The target is a 6-pyruvoyl tetrahydrobiopterin synthase-like protein from Hydroidolina.

Target sequence: MVSDVLYLTKKLTFSAAHRLHSKELLDAENEKFYGKCNRVHGHNYTVKVTLRGKVDPKLGYFINAHELKQYMITAIDNVLDHRNIDVDIPFFRQHVSTMENLSIFIWQSMKDVMKEPDLLYEVKIKETDSSTVVYRGEQT

Starting minibinder sequence: QDYLAYVDEQDGALSADELLRLFRAHLRQYPDAPLTYQYWFLRYLLDRFPGVSRETAEALFRIFEKKVKERGANSERILRRLEKARREWRARQ

Predicted complex (target, then binder):
């Protein structure tokens, strides 16, 4: 029997403060590489989480949209919203709070709360600028 | 209670008893937090206090392992991450 594969994407926005600062760099190097971003500032982040699954022919879907919303609240909103992420989140005590590392953190956080973690396909993060980071859990 | 701020303010090493109590208190205060949050707190403690004895580090790993097993769901993935972190810690000694 052929089962269709579908992608479900849900969006969440949260607000947080941070700065770009590496403990592996001298102060002058941090200023050179990160510029103004080496000073504390804030963003409204847009996060899109995409799940990939086979449609259950009896139900007509592979996950309840309310269930996905609740995972995102637990894994993302409750953890990151209205926080200084460099101060409040242990991961960012050890990793520069780039969009790249934020996407990796959110991926790990989602995998922890989902009943079926293998449905997680993609985390996409956007600040209000033109840049977007996409992470699909790929490692080399 | 802000356990990260407390750890940041420590100028010297914490005793084994202090580290174990701190980690247990963190786990109790945030029972519903994603395990990734608590996992990275453990990693932060080990990086912040690199002189901790092997016995103390192993005790910290066992405390978190017990938490993961009590959680049930997704335990195999997290236990593999924890074992990788344990190996990495030992390699740095």
């Amino acid at each position: 029997m052929v089962s269709d594969v579908l992608y479900l994407t849900k969006k969440l926005t949260f607000s947080a403060a941070h700065r770009l600062h590496s403990k592996e760099l001298l102060d002058a190097e941090n200023e050179k590489f990160y510029g103004k971003c080496n000073r504390v500032h804030g963003h409204n982040y847009t996060v899109k989480v995409t799940l990939r699954g086979k449609v259950d022919p009896k139900l007509g879907y592979f996950i309840n949209a309310h269930e996905l919303k609740q995972y995102m609240i637990t894994a993302i909103d409750n953890v990151l919203d209205h926080r200084n992420i460099d101060v409040d989140i242990p991961f960012f005590r050890q990793h520069v709070s780039t969009m790249e590392n934020l996407s990796i953190f959110i991926w790990q956080s989602m995998k922890d709360v989902m009943k079926e973690p293998d449905l997680l396909y993609e985390v996409k993060i956007k600040e209000t600028d033109s840049s977007t980071v996409v992470y699909r859990g790929e490692q080399t | 209670q802000d356990y990260l701020a407390y750890v940041d303010e420590q100028d010297g090493a914490l005793s084994a008893d202090e580290l174990l109590r701190l980690f247990r208190a963190h786990l109790r205060q945030y029972p519903d937090a994603p395990l990734t949050y608590q996992y990275w707190f453990l990693r932060y403690l080990l990086d912040r206090f690199p002189g901790v004895s092997r016995e103390t580090a192993e005790a910290l790993f066992r405390i978190f392992e017990k938490k993961v097993k009590e959680r049930g769901a997704n335990s195999e993935r997290i236990l593999r991450r924890l074992e990788k972190a344990r190996r990495e810690w030992r390699a740095r000694q």

All structures and outcomes here are computed, so every statement about binding is a prediction, not a measurement.

## Candidate 1: Y44F and A73T

On the binder's third helix, Y44 lies against target R93 and Q94, while A73 sits in a loop without lasting target contact. The modelled interface improves over the starting design, and both replacements are carried forward.

F44 retains R93, T73 stays clear of the target, and binder Y37 gains contact with target V79. Dropping the hydroxyl may suit the nonpolar stretch of the arginine side chain, though neither replacement is tested alone.

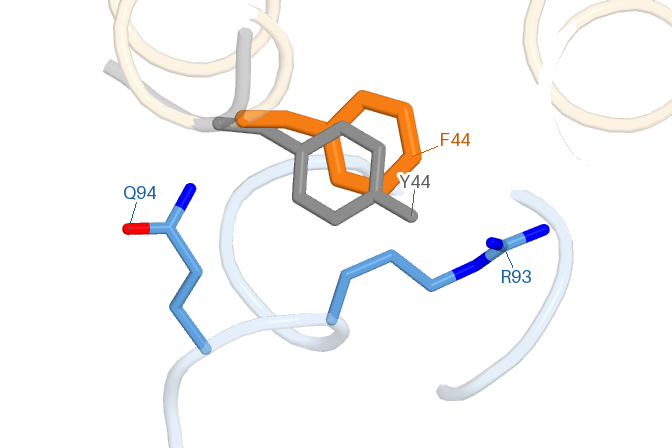
Y44F beside target R93 and Q94, with the old side chain gray, the new one orange and target residues blue. Dashes in these pictures mark polar contacts in a single prediction; only those that persist from model to model count as bonds in the text.

## Candidate 2: T36A, F41M and R77N

Binder T36 touches target F105 and hydrogen-bonds to Q108 and D112, and F41 covers target P90. On the fifth helix, R77 contacts target Q108 and K111 and forms a salt bridge with D112. Relative to the best design so far, the modelled interface deteriorates sharply.

M41 still covers P90, but A36 keeps only a backbone bond to D112, which N77 hardly reaches. Thinning the contacts around Q108 and D112 is the likely cost.

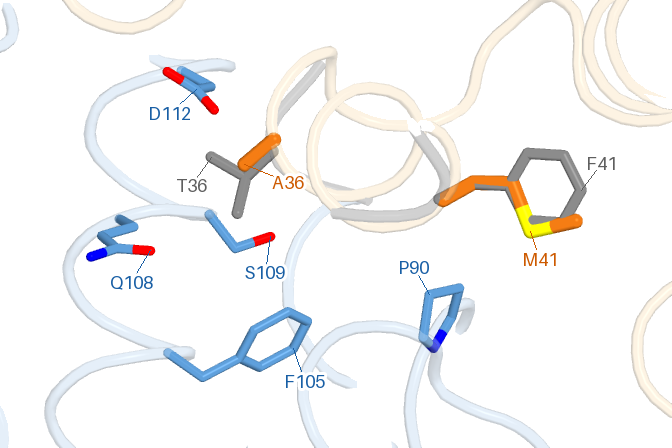
T36A and F41M with target P90, F105, Q108 and D112.

## Candidate 3: L4D and R77N

L4, on the binder's first helix, nestles among target D88, I89, P90 and R93. R77 again gives up its salt-bridging side chain. The pair is predicted to be strongly deleterious.

No reliable bound arrangement emerges. Aspartate would put a negative charge beside D88 and remove nonpolar contact, although R77N may share the blame.

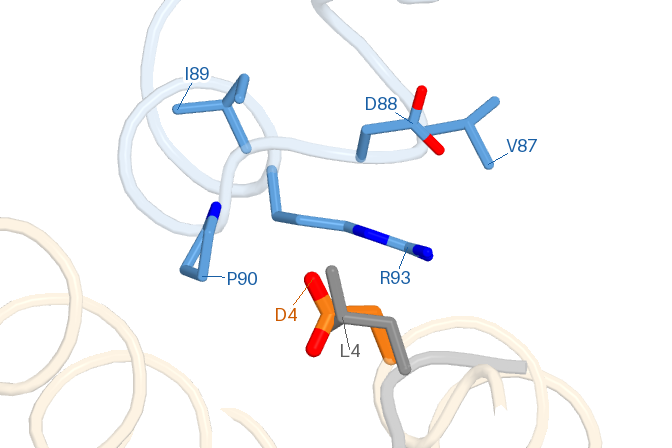
L4D with target D88, I89, P90 and R93.

## Candidate 4: A33K, F49Y and I78M

Binder loop residues A33 and F49 have no persistent target contact, and I78 only grazes target D112. The modelled interface improves, making this the best design so far.

K33 hydrogen-bonds to the backbone of target N78, despite the like charge of target R83 nearby. Y49 and M78 add no contacts. The new bond may explain the gain, though binder N74 and R77 each lose one.

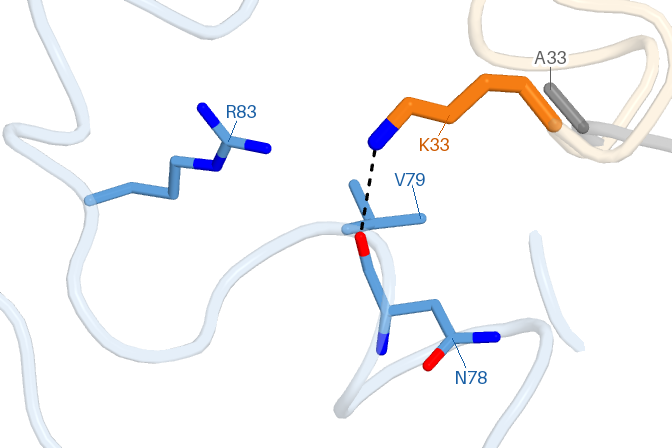
A33K with target N78, V79 and R83.

## Candidate 5: L4E and L35S

Binder L4 fills the patch from target D88 to R93, and L35 rests against target D112. A large deterioration of the modelled interface follows.

E4 touches only P90, S35 scarcely meets D112, and binder R71 loses its bond to the D112 backbone. Both polar replacements probably sacrifice useful leucine packing.

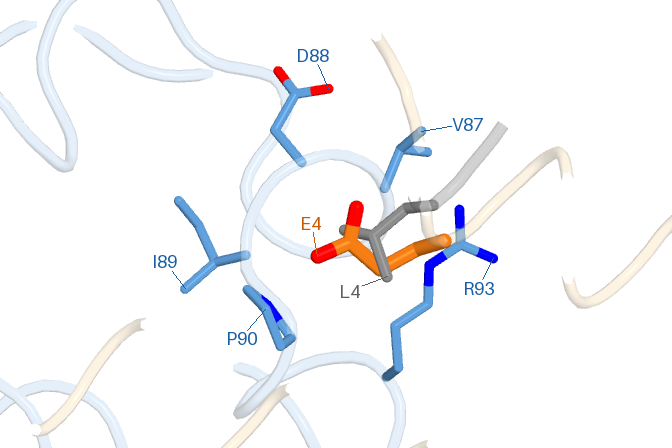
L4E with target D88, I89, P90 and R93.

## Candidate 6: L4H, D8E and R77L

Alongside L4 and its patch, binder D8 forms a salt bridge with target R93. R77 now lies against target K111 and pairs with D118. These replacements are predicted to be highly deleterious.

E8 preserves its bridge, but H4 loses D88 and I89, and L77 trades the D118 pairing for contact with target P117. Histidine's flat, polar ring may fit poorly in leucine's place.

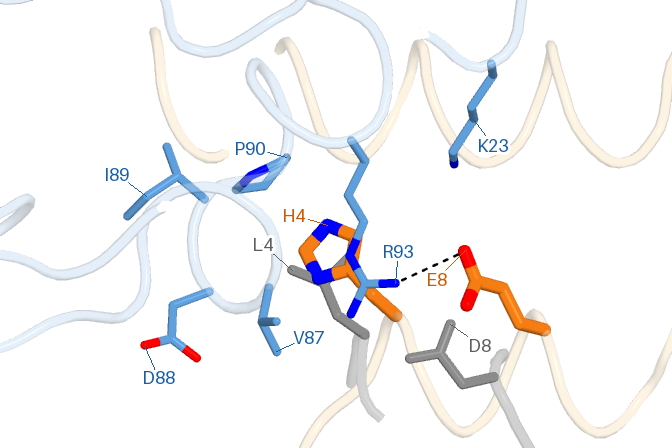
L4H and D8E with target D88, I89, P90 and R93.

## Candidate 7: L4V, F41A and R81E

Binder L4 and F41 both touch target P90, while R81 hydrogen-bonds to target Q108. The combination is predicted to be neutral and is not retained.

V4 keeps P90 and R93, A41 only brushes P90, and E81 leaves the target. Binder Y37, W40 and R71 lose hydrogen bonds too. The contacts do not explain this tolerance.

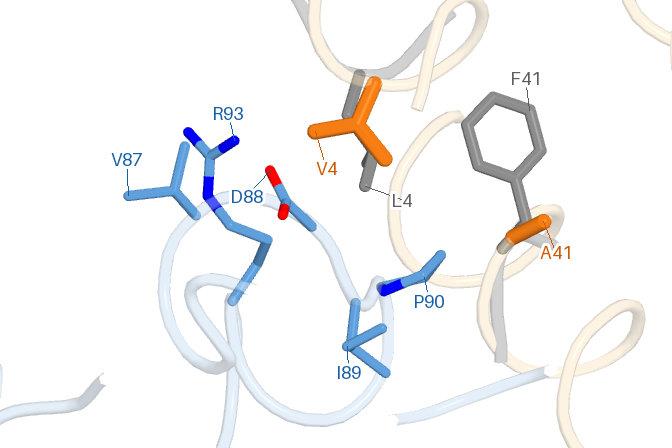
L4V and F41A with target D88, I89, P90 and R93.

## Candidate 8: Y37K and N74Y

Binder Y37 bonds to the backbone of target D88 and lies over I89 and P90. Loop residue N74 bonds to the backbone of target M114 and touches P117. The modelled interface deteriorates severely.

The binder's placement becomes too uncertain to assign contacts. Lysine lacks the ring that covered I89 and P90, and tyrosine may be too bulky at 74.

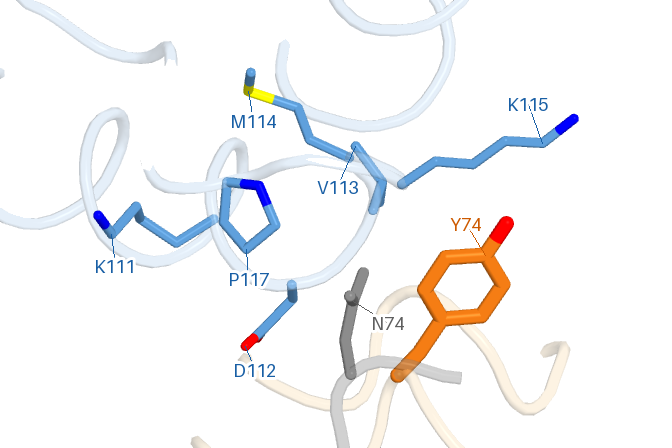
N74Y with target D112, M114 and P117.

## Candidate 9: D8N, F44Y and R71Y

Binder D8 and F44 both engage target R93, and R71, on the fourth helix, bonds to the backbone of target D112. Together the replacements are predicted to be deleterious.

N8 and Y44 still touch R93, but the salt bridge is gone, and Y71 merely skims target D112 and V113. Either lost polar link could matter, as could the restored hydroxyl.

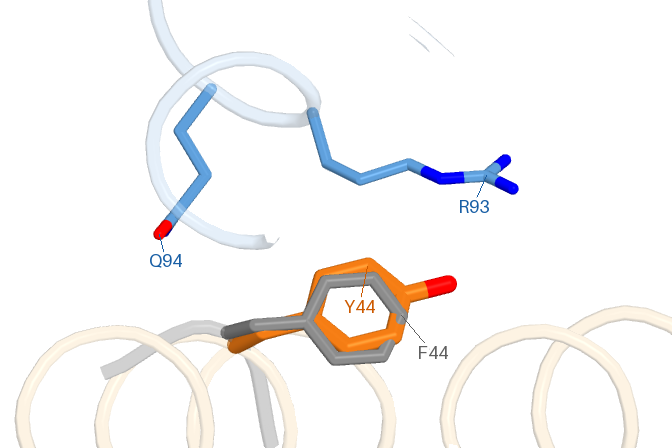
F44Y with target R93 and Q94.

## Candidate 10: T36L, Y37R and F41L

Binder T36 contacts target F105, Q108 and S109 and bonds to the Q108 backbone. Y37 and F41 flank target P90. Here the modelled interface deteriorates.

L41 keeps P90, and L36 keeps the packing but not the hydrogen bond. R37 still bonds to target D88 but loses I89. Threonine's hydroxyl and tyrosine's ring may each supply something the replacements cannot.

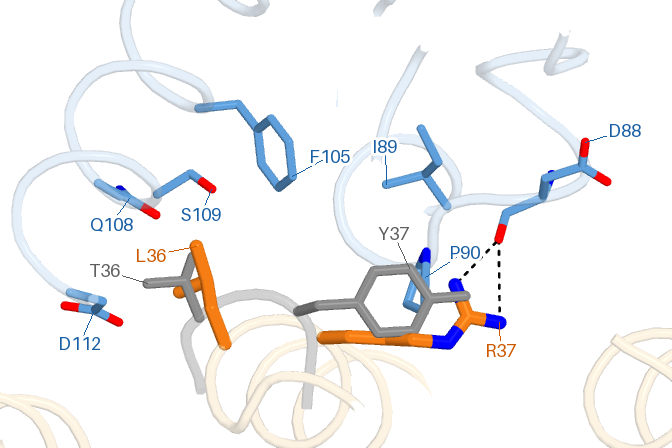
T36L and Y37R with target D88, I89, P90, F105 and Q108.

## Candidate 11: P34M, T36S and F44L

Binder loop residue P34 meets target V79 and V113, T36 sits against target F105, Q108 and S109, and F44 against target R93. The set is predicted to be deleterious.

L44 adds target Q94 and S36 bonds to target D112, but threonine's packing disappears. M34 loses V113, and binder K33 loses target N78. Removing the rigid proline may loosen this loop.

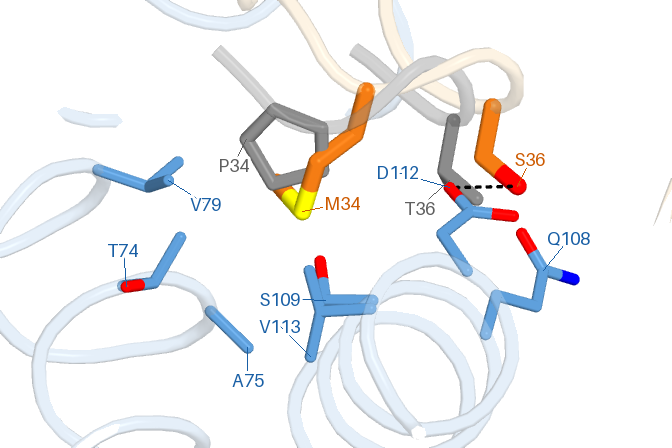
P34M and T36S with target V79, Q108, D112 and V113.

## Candidate 12: D8Y, N74Q and R77E

Binder D8 and R77 form salt bridges with target R93 and D118 respectively, while N74 contacts target M114 and P117. The modelled interface deteriorates greatly.

Q74 keeps the M114 bond but shifts from P117 to target K115. Both salt bridges vanish, and E77 brings negative charge to a region containing target D112 and D118, a plausible added penalty.

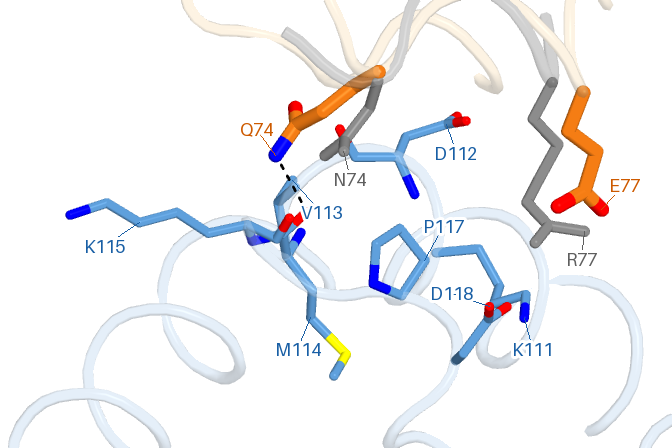
N74Q and R77E with target K111, M114, K115, P117 and D118.

## Candidate 13: L4A and P34V

Binder L4 spans target D88 to R93, and P34 touches target V79 and V113. The predicted effect is deleterious.

A4 reaches only R93, V34 exchanges V113 for target T74, and binder K33 again loses its bond. Alanine is probably too small for its patch, and the loop may again miss its proline.

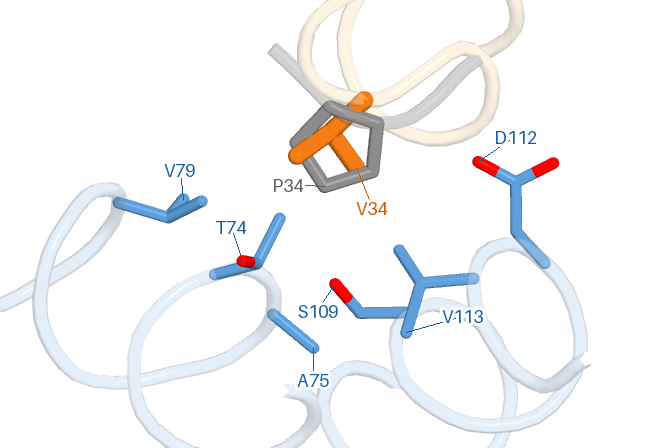
P34V with target T74, V79 and V113.

## Candidate 14: D47S, R77N and K84E

Binder D47 grazes target Q94, R77 pairs with target D118 while lying against K111, and K84 makes no steady contact. The set is predicted to be beneficial, and all three replacements join the best design so far.

The new side chains hardly engage the target. Elsewhere, binder P34 gains target T74, W40 gains F105, and N74 bonds to the D112 backbone. Removing repulsion with K111 may let the binder settle better. R77N also appears in candidates 2 and 3, so its effect may depend on the background, or its companions may decide the outcomes.

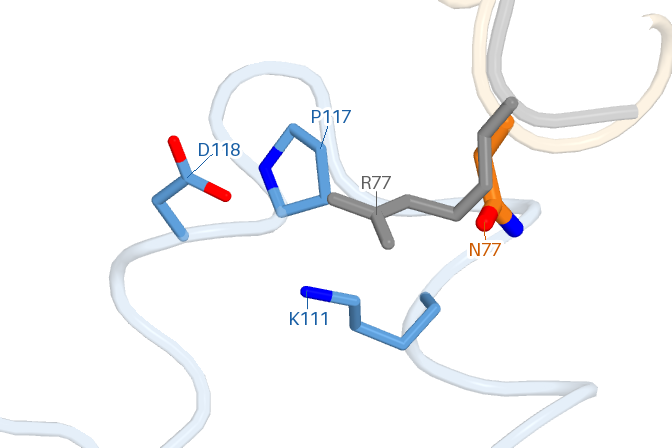
R77N with target K111, P117 and D118.

## Candidate 15: F41R, N77L and R81H

Binder F41 covers target P90, N77 brushes target K111, and R81 bonds to target Q108. The modelled interface deteriorates drastically.

No dependable complex is predicted. Since candidate 7 tolerates changes at 41 and 81, a bulky charge beside P90 is a likelier problem than the lost contacts, although L77 and H81 remain suspects.

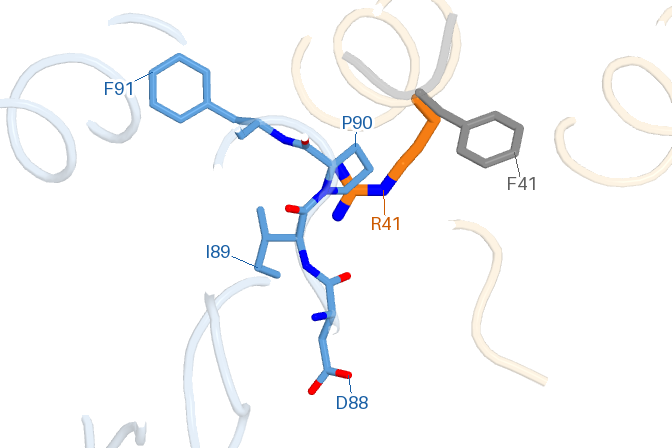
F41R, laid onto the earlier design's pose, with target D88, I89, P90 and F91.

## Candidate 16: K33H, T36N and W40L

Binder K33 bonds to target N78, and T36 to target Q108. W40 contacts target P90, F91, H95 and F105 and also bonds to Q108. This candidate is predicted to be deleterious.

H33 touches N78 without the bond, and N36 bonds to target S109 but leaves F105. L40 retains only F91 and F105. Leucine probably cannot replace tryptophan's broad ring and hydrogen-bond donor.

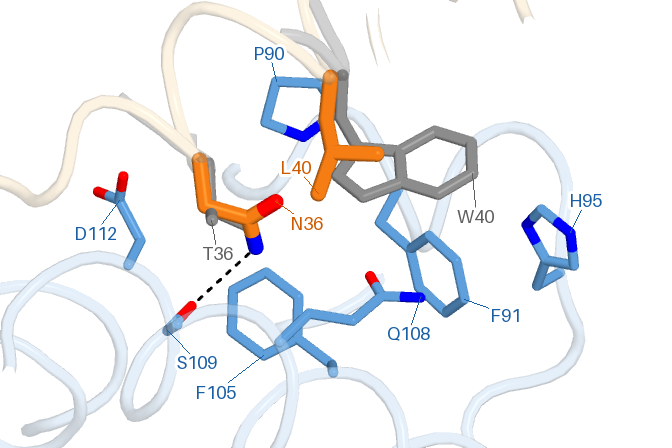
T36N and W40L with target P90, F91, H95, F105 and Q108.

## Candidate 17: K33E, R43V and F44Y

Binder K33 bonds to target N78, R43 skims target Q94, and F44 touches R93 while its backbone bonds to Q94. The modelled interface deteriorates markedly.

V43 and Y44 largely preserve their contacts, but E33 loses N78. Glutamate cannot donate that hydrogen bond, although this alone may not explain so large a decline.

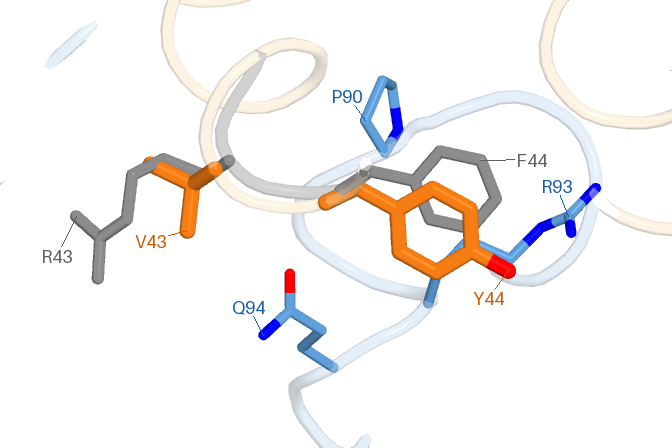
F44Y and R43V with target P90, R93 and Q94.

## Candidate 18: L4F, T36S and R81F

Binder L4 occupies the patch around target P90, while T36 and R81 both bond to target Q108. The replacements are predicted to be strongly deleterious.

The binder finds no convincing position. Phenylalanine may crowd position 4 and cannot hydrogen-bond at 81, while serine lacks threonine's methyl group.

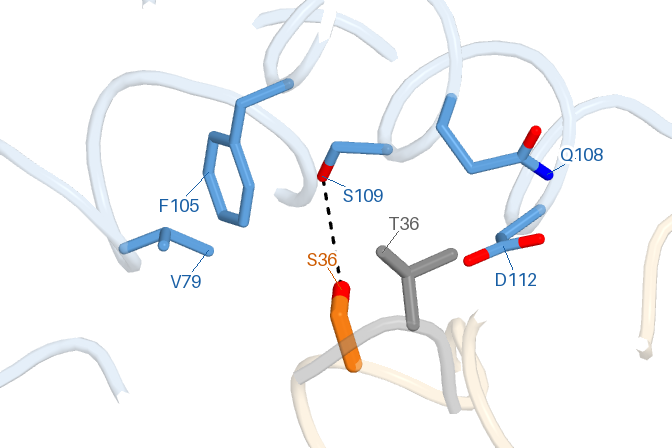
T36S with target F105, Q108, S109 and D112.

## What the target wants

Candidate 14 is the best overall, with a confidently modelled interface far better than the start. It carries A33K, Y44F, D47S, F49Y, A73T, R77N, I78M and K84E.

Final sequence: QDYLAYVDEQDGALSADELLRLFRAHLRQYPDKPLTYQYWFLRFLLSRYPGVSRETAEALFRIFEKKVKERGTNSENMLRRLEEARREWRARQ

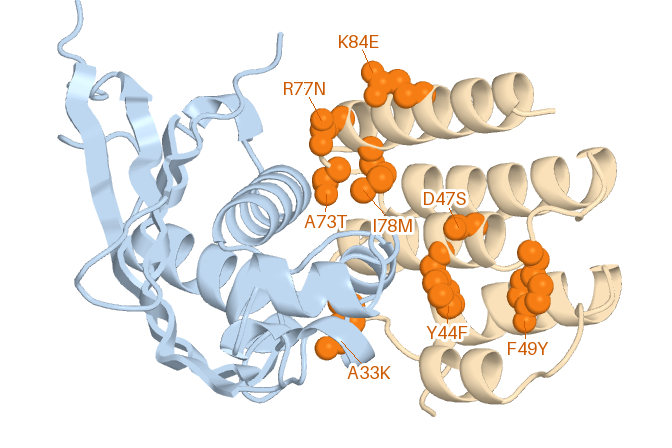
The final complex, with the target pale blue, the binder pale orange and side chains that differ from the start as orange spheres.

Because replacements come in groups, preferences at single positions are inferences. The predictions favor nonpolar cover around target I89, P90 and F91, supplied by binder L4, Y37 and W40. Position 4 suits a medium aliphatic side chain, with valine tolerated, while 37 and 40 suit aromatic rings that also donate hydrogen bonds. Target R93 is best served by an acid at binder position 8 and phenylalanine at 44.

Around target Q108 to M114, the predictions favor compact hydrogen-bonding residues, binder T36 and N74, supported by R71. Binder P34 and K33 suit the surface at target V79 and N78. Positions 41 and 81 tolerate some change, and 77 needs no salt bridge.

The predictions argue against polar or aromatic residues at binder position 4, acids at 33 or 77, positive charges at 37 or 41, and replacing P34, T36 or W40.